# Editing a nanobody against the protease inhibitor Inh

Our target was the protease inhibitor Inh from Sulfitobacter litoralis.

Target sequence: MKARVLKISLALALFAPVAAAAQSTTTTGDLSGTYHSVGMSCLKEKAGEAGGPVLIEPAGLKLAGLDCKFGGISSLARMSAVLIDASCMISGVPRTTRLFINQSPEGVTIVSRELGTFVLEKCG

Starting nanobody: QVQLQESGGGLVQAGGSLRLSCAASGNIFSIESVGWYRQAPGKERELVAGILNYIITTYADSVKGRFTISRDNAKNTVYLQMNSLKPEDTAVYYCAVTVNLGSTRPREKLYWGQGTQVTVSS

This is the structural model for those sequences.
């Protein structure tokens, strides 16, 4: 009696994660590039300097005053977006944050409870 | 939409200090980022210090440890404290703000003050 219930429960748990994984996804690789807003240079070599662009790479993002390493990444089905658990240096202070990054034809929107919202255009 | 007025510039000897102020008025509820820029004769305008999204501070390498940007949201005023001034800090200093325009192009607009002269004598 108990062994049959356990087998059914394990099968149901495995089924649910597989169904969720069937959706088309956006990766941090798809988001990679340089991004800017007004007053920012698009020169990639200036990423991390004052007035330089936002650089997104598969494993992190940076701009002057912000350097984040990506940990857990979850793609959001049908949204061209990712959720990222990030470890950041924010103005010299270590902090963890969760990033929502949504891709559009013009660039990206980055949202974080701790960092607020960045609306950026793709360079070049 | 947004008007900026700088003050606090002037002539100071090397090693001295100045505090620049920038009072913002107009449609200030849409301001996303604030900063100070400077332009020396024959040079391009450069970002000196900024506050991005109220939290992220940035400084040009040439001013780190000497300059401090701050913001008083109750007074809608941005400050630049400039210590240990050098002759190479001589420039016109401009307050600037960015306003988020959403999905229109450009997505943000940069508004400038009129500028305040800072002259550092040796």
């Amino acid at each position: 009696m108990k062994a049959r219930v356990l087998k059914i429960s394990l099968a149901l748990a495995l089924f649910a994660p597989v169904a969720a994984a069937a959706q088309s996804t956006t990766t941090t690789g798809d988001l990679s590039g340089t991004y800017h807003s007004v007053g920012m240079s698009c020169l990639k070599e200036k990423a991390g300097e004052a007035g330089g662009p936002v650089l997104i790479e598969p494993a992190g993002l940076k701009l002057a005053g912000l350097d984040c390493k990506f940990g857990g990444i979850s793609s959001l089905a049908r949204m061209s977006a990712v959720l990222i658990d990030a470890s950041c240096m924010i103005s010299g202070v270590p902090r963890t944050t969760r990033l929502f990054i949504n891709q559009s034809p013009e660039g990206v929107t980055i949202v974080s409870r701790e960092l607020g919202t960045f609306v950026l255009e793709k360079c070049g | 939409q947004v008007q900026l007025q700088e003050s606090g510039g002037g002539l100071v000897q090397a090693g001295g200090s100045l505090r620049l102020s920038c009072a913002a008025s107009g449609n200030i509820f849409s301001i996303e980022s604030v900063g100070w820029y400077r332009q020396a004769p024959g040079k391009e305008r450069e970002l000196v210090a900024g506050i991005l999204n109220y939290i992220i501070t940035t400084y040009a390498d040439s001013v780190k440890g000497r300059f401090t940007i701050s913001r008083d949201n109750a007074k809608n005023t941005v400050y630049l404290q400039m210590n240990s001034l050098k002759p190479e800090d001589t420039a016109v200093y401009y307050c600037a703000v960015t306003v988020n325009l959403g999905s229109t192009r450009p997505r943000e607009k940069l508004y400038w003050g009129q500028g305040t002269q800072v002259t550092v004598s040796s």

Every structure and binding change described here was predicted by computation, and none was measured.

## 1. Asparagine in place of Glu32

We began in the binder's CDR1 at Glu32 (numbering sequentially along each chain), which had no lasting contact with the target. With asparagine there, predicted target engagement was comparable to that of the starting design, which remained the parent, our best so far. Asparagine found no steady partner either.

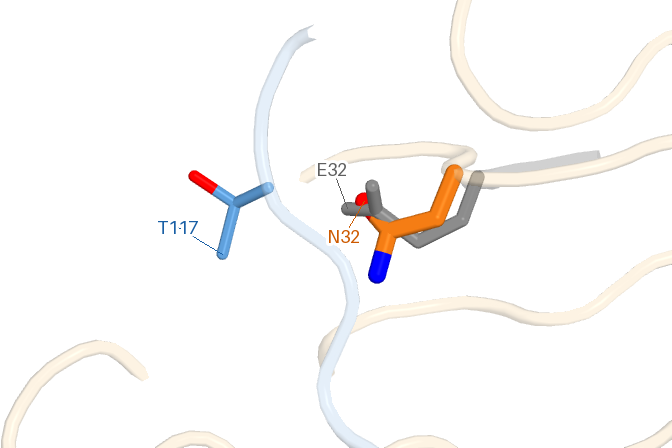
Asparagine (new side chain, orange) in place of Glu32 (old side chain, gray), with target Thr117 in blue. In every panel, a dashed line is a polar contact in that particular model; some don't hold up in repeat predictions, and the text doesn't count them.

## 2. Threonine in place of Asn100

Over in CDR3, Asn100 also lacked a steady target contact. The threonine variant's predicted binding was judged worse than the parent's, and it was dropped. It could not be placed reliably on the target, and the contacts did not explain why.

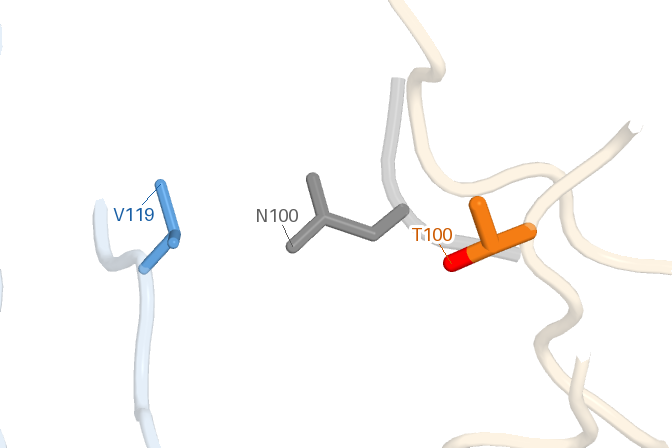
Threonine in place of Asn100, overlaid on the parent's pose, with target Val119.

## 3. Arginine in place of Asn53

In CDR2, Asn53 hydrogen-bonded to the target backbone at Leu115 and Thr117 and rested against target Phe118. Arginine sent predicted binding down, so the parent stayed. No trustworthy pose emerged; arginine was probably too long for a site where a short amide met the backbone.

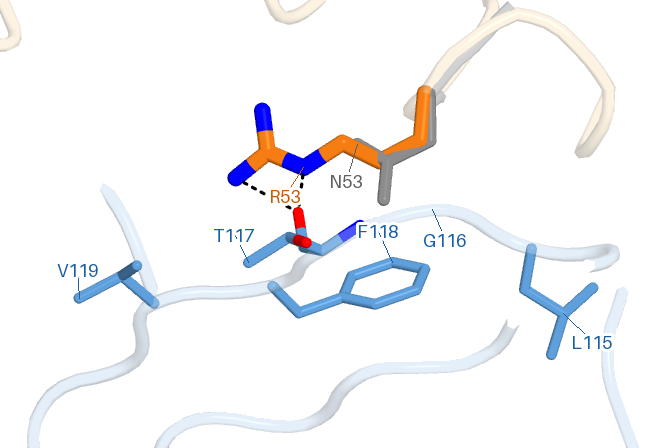
Arginine in place of Asn53, beside target Leu115 through Val119.

## 4. Glycine in place of Tyr54

Next door in CDR2, Tyr54 made no consistent contact with the target. Glycine greatly improved predicted engagement, and this design became the parent. Glycine made no steady contact either, so the effect was presumably indirect: losing the ring, or gaining backbone freedom, may have helped its neighbors settle.

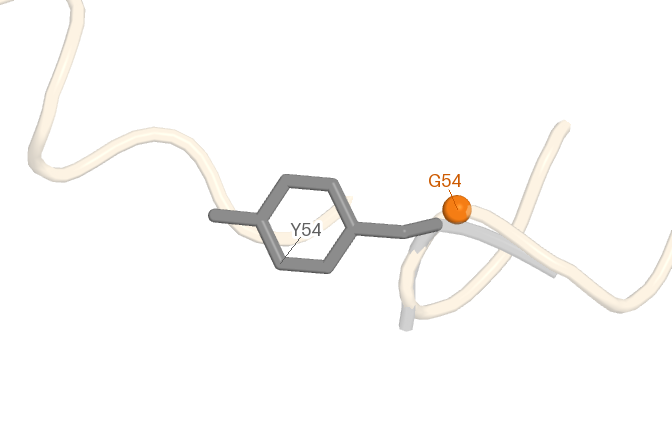
Glycine in place of Tyr54, with no target residue near enough to show.

## 5. Asparagine in place of Tyr59

Farther along CDR2, Tyr59 only grazed target Ala50. The asparagine variant's modelled binding was judged far worse than the parent's, and it was set aside. The grazing contact survived, but binder Glu108 lost its hydrogen bond to target Ser37. Perhaps the tyrosine had supported the wider binding surface.

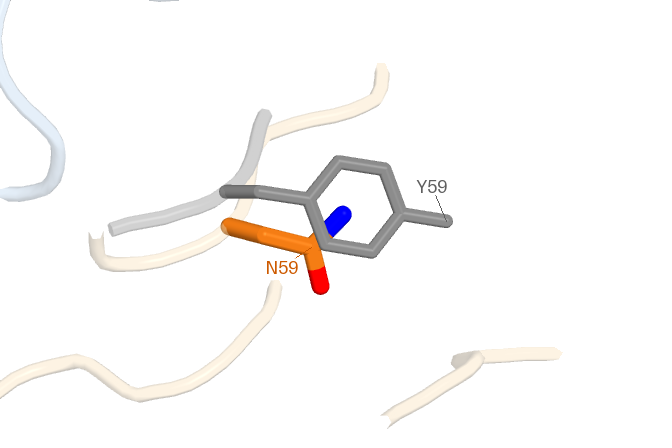
Asparagine in place of Tyr59, with no target residue close enough to draw.

## 6. Arginine in place of Asn53, beside Gly54

This edit returned on the newer parent, where Asn53 still bonded to the backbone of target Leu115 and Thr117 and lay against Phe118. Predicted binding went sharply down, and the parent was kept. Again the pose was uncertain, suggesting that a neighboring glycine had not made room for arginine.

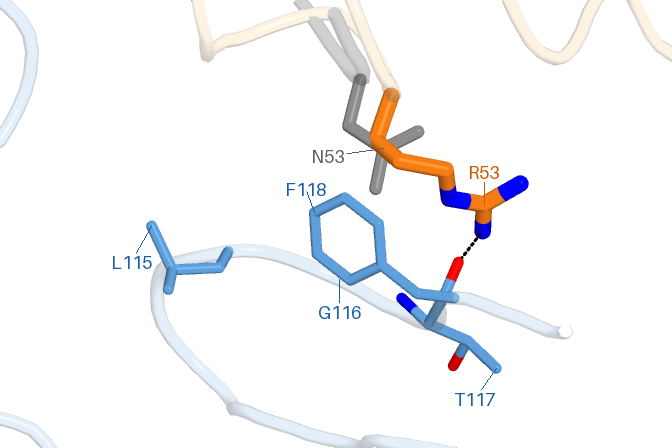
Arginine in place of Asn53, with target Leu115 through Phe118.

## 7. Arginine in place of Tyr59, tryptophan in place of Arg107

Here we had two edits together. Binder Tyr59 brushed target Ala50, while Arg107 in CDR3 leaned on Val119 in a target strand. The pair greatly reduced predicted engagement, and neither was retained. With no dependable pose, we could not divide the blame, although position 59 had already looked sensitive.

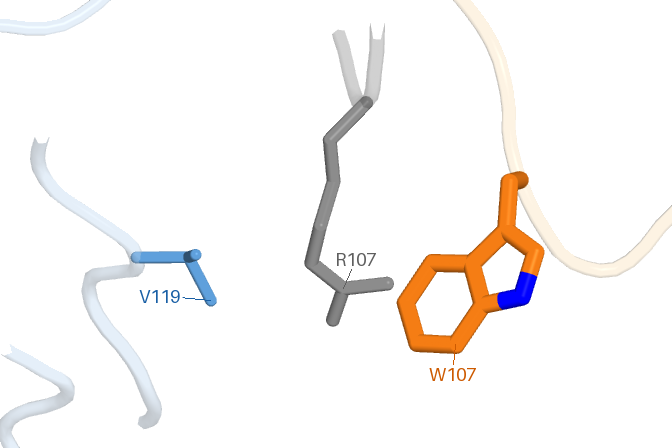
Tryptophan in place of Arg107, overlaid on the parent's pose, with target Val119.

## 8. Tyrosine in place of Glu108

Glu108 in CDR3 hydrogen-bonded to Ser37 in a target loop. Against the parent, the tyrosine variant's computed binding was judged far worse, and it was discarded. Its placement was unresolved. A bulky ring probably could not reproduce the way a carboxylate accepted that bond.

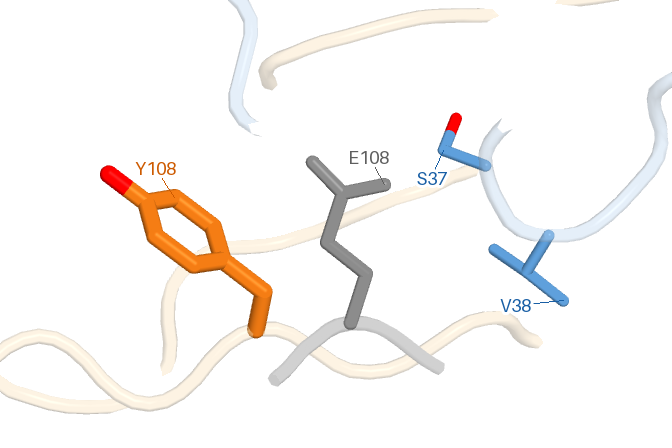
Tyrosine in place of Glu108, laid onto the parent's pose, with target Ser37 and Val38.

## 9. Methionine in place of Leu110

Nearby in CDR3, Leu110 sat against target Val38. With methionine, predicted binding went up, giving a new parent with both Gly54 and Met110. Methionine kept the same contact, and its longer, flexible, still hydrophobic side chain may have fitted that loop more closely.

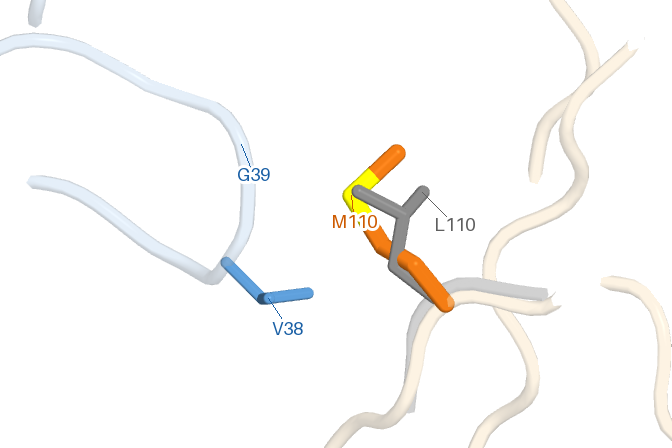
Methionine in place of Leu110, with target Val38 and Gly39.

## 10. Glycine in place of Asn53

Recall that binder Asn53 held the target backbone at Leu115 and Thr117 and touched Phe118. Glycine greatly reduced predicted engagement, so the parent stood. No clear pose was found, plausibly because glycine had no side chain to supply those bonds.

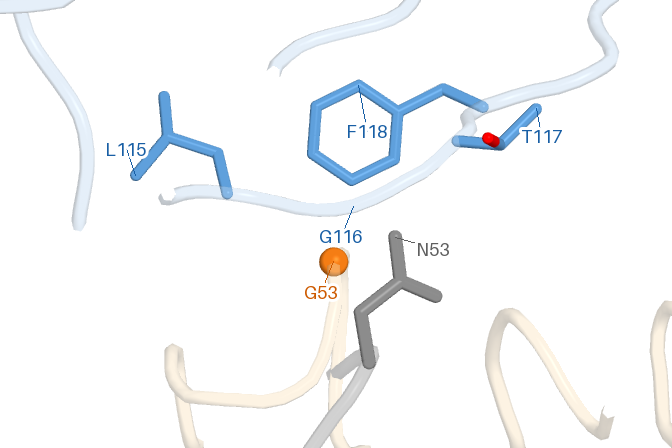
Glycine in place of Asn53, with target Leu115 through Phe118.

## 11. Arginine in place of Ser33

Back in CDR1, Ser33 had no regular partner on the target. The arginine variant's predicted binding was judged worse than the parent's, and it was left behind. Yet arginine gained a hydrogen bond to the backbone of target Val38. Confining a long, charged side chain may have cost more than the bond returned.

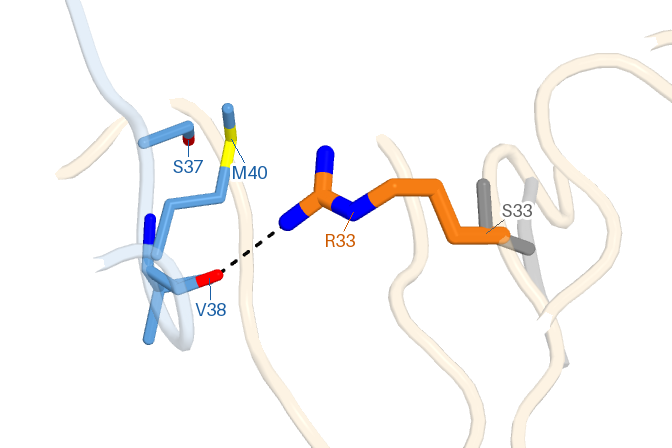
Arginine in place of Ser33, with target Ser37, Val38 and Met40.

## 12. Valine in place of Thr98

Thr98 in CDR3 lightly touched target Val38. Valine brought predicted binding down, and the parent remained. It pressed more firmly on that target residue, but binder Glu108 lost its hydrogen bond to target Ser37. Swapping a hydroxyl for a methyl apparently bought packing at the expense of a more useful polar contact.

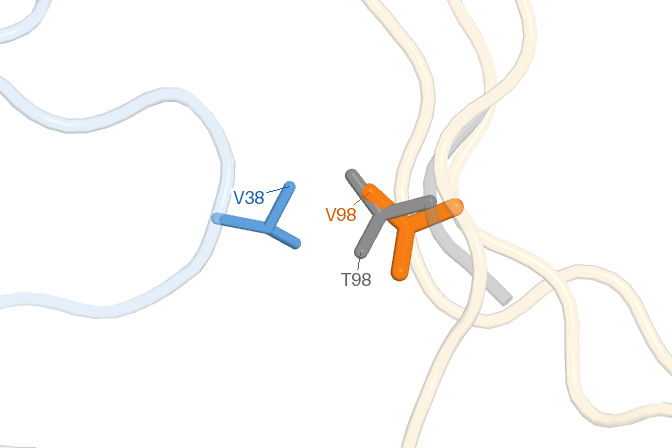
Valine in place of Thr98, with target Val38.

## 13. Asparagine in place of Leu52

Leu52 in CDR2 just reached Leu63 in a target strand. Asparagine greatly reduced modelled engagement and was not carried forward. The pose was unreliable, but a polar amide may have been a poor match for this hydrophobic neighborhood.

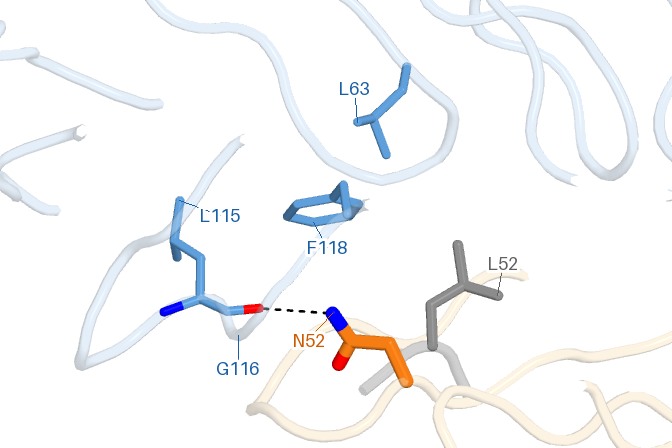
Asparagine in place of Leu52, with target Leu63, Leu115, Gly116 and Phe118.

## 14. Proline in place of Ile55

Ile55 in CDR2 skimmed target Ile90, Ser91, Glu114 and Leu115. The proline variant's predicted binding was judged far worse, leaving the parent unchanged. No convincing pose appeared. Proline restricts the backbone and lacks an amide hydrogen, so it may have distorted the loop.

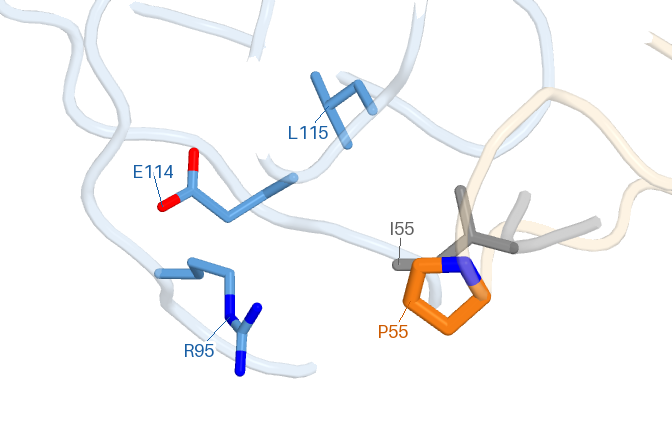
Proline in place of Ile55, with target Arg95, Glu114 and Leu115.

## 15. Asparagine in place of Glu32, serine in place of Thr58

By now binder Glu32 faintly touched target Thr117, while Thr58 in CDR2 rested on target Ala64. Together the edits moved predicted binding up, and both entered the parent.

Asn32 had no steady contact, and Ser58 stayed against target Ala64. Elsewhere, binder Leu52 gained packing against target Phe118, as did binder Thr98 against target Val38, suggesting a small resettling of the interface. Asn32 alone had been neutral, but on an earlier parent, so neither edit could take sole credit.

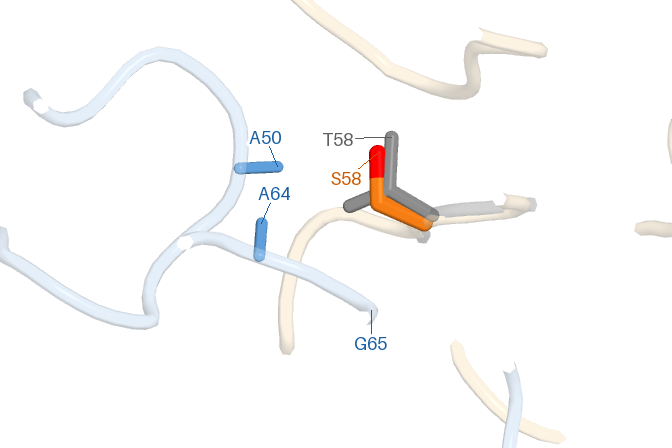
Serine in place of Thr58, with target Ala50, Ala64 and Gly65.

## 16. Glycine in place of Asn53, revisited

In this parent, Asn53 still bonded to the backbone of target Leu115 and Thr117. Glycine greatly reduced predicted engagement and was rejected. This time we could see a pose: glycine merely brushed target Leu115 through Phe118, and binder Ile55 lost its backbone hydrogen bond to target Ser91. Binder Glu108 gained packing against target Ser37 and a bond to the backbone of target Val38, apparently too little to compensate.

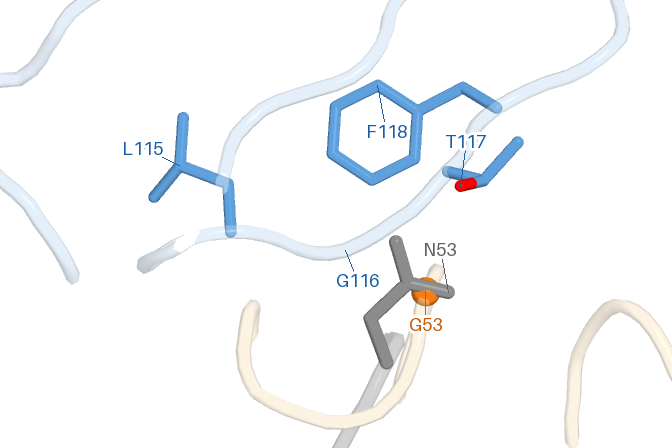
Glycine in place of Asn53, beside target Leu115, Gly116, Thr117 and Phe118.

## 17. Arginine in place of Ser33, glycine in place of Asn53

Binder Ser33 still had no steady contact, and Asn53 still bonded to the target backbone at Leu115 and Thr117. The double variant's computed binding was judged far worse, and the parent was kept.

Arg33 bonded to the backbone of target Val38 and lay against Met40, while Gly53 only grazed target Glu114, Leu115 and Phe118. Binder Ile55 gained packing against target Ile90, but binder Glu108 lost its packing against target Val38. Once more, added contacts seemed unable to replace the asparagine's bonds.

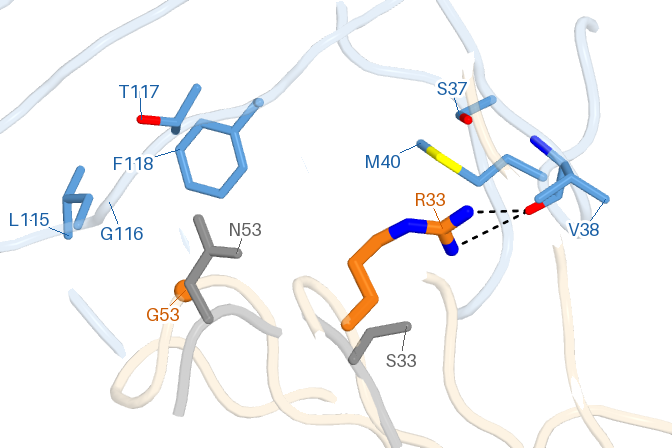
Arginine in place of Ser33 and glycine in place of Asn53, with target Ser37, Val38, Met40 and Leu115 through Phe118.

## The final design and what the target favored

The best overall was design 15, carrying Asn32, Gly54, Ser58 and Met110. It was predicted to bind far better than the start, and its interface was modelled with confidence.

Final sequence: QVQLQESGGGLVQAGGSLRLSCAASGNIFSINSVGWYRQAPGKERELVAGILNGIITSYADSVKGRFTISRDNAKNTVYLQMNSLKPEDTAVYYCAVTVNLGSTRPREKMYWGQGTQVTVSS

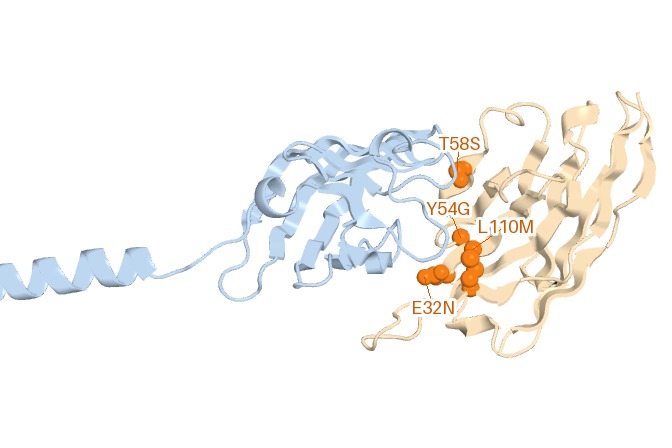
The whole final complex, with the target pale blue, the binder pale orange and side chains that differ from the start as orange spheres.

So what did the predictions favor? In CDR2, they favored a short amide at position 53, bonding to the backbone of target Leu115 and Thr117. Around it sat hydrophobic side chains: Leu52 against target Phe118, and the untested Ile56 against target Gly65, Leu66, Leu115 and Phe118. Binder Ile55 and Thr57 hydrogen-bonded to target Ser91. Glycine was preferred at 54 and tyrosine at 59, while a small serine at 58 did well alongside Asn32.

In CDR3, they favored glutamate at 108 for target Ser37, with threonine at 98 and flexible, hydrophobic methionine at 110 against target Val38. Other contacts were never tested singly: binder Arg107 lay on target Val119, binder Arg105 met target Glu106 and formed a salt bridge with Glu121, and framework Leu47 covered target Ala50 and Gly51.

The predictions argued against arginine or glycine at binder position 53, asparagine at 52 or 59, proline at 55, threonine at 100 and tyrosine at 108. They also disfavored arginine at 33 and valine at 98, even though each added contact. Overall, they favored keeping the existing hydrogen bonds and adjusting the residues around them.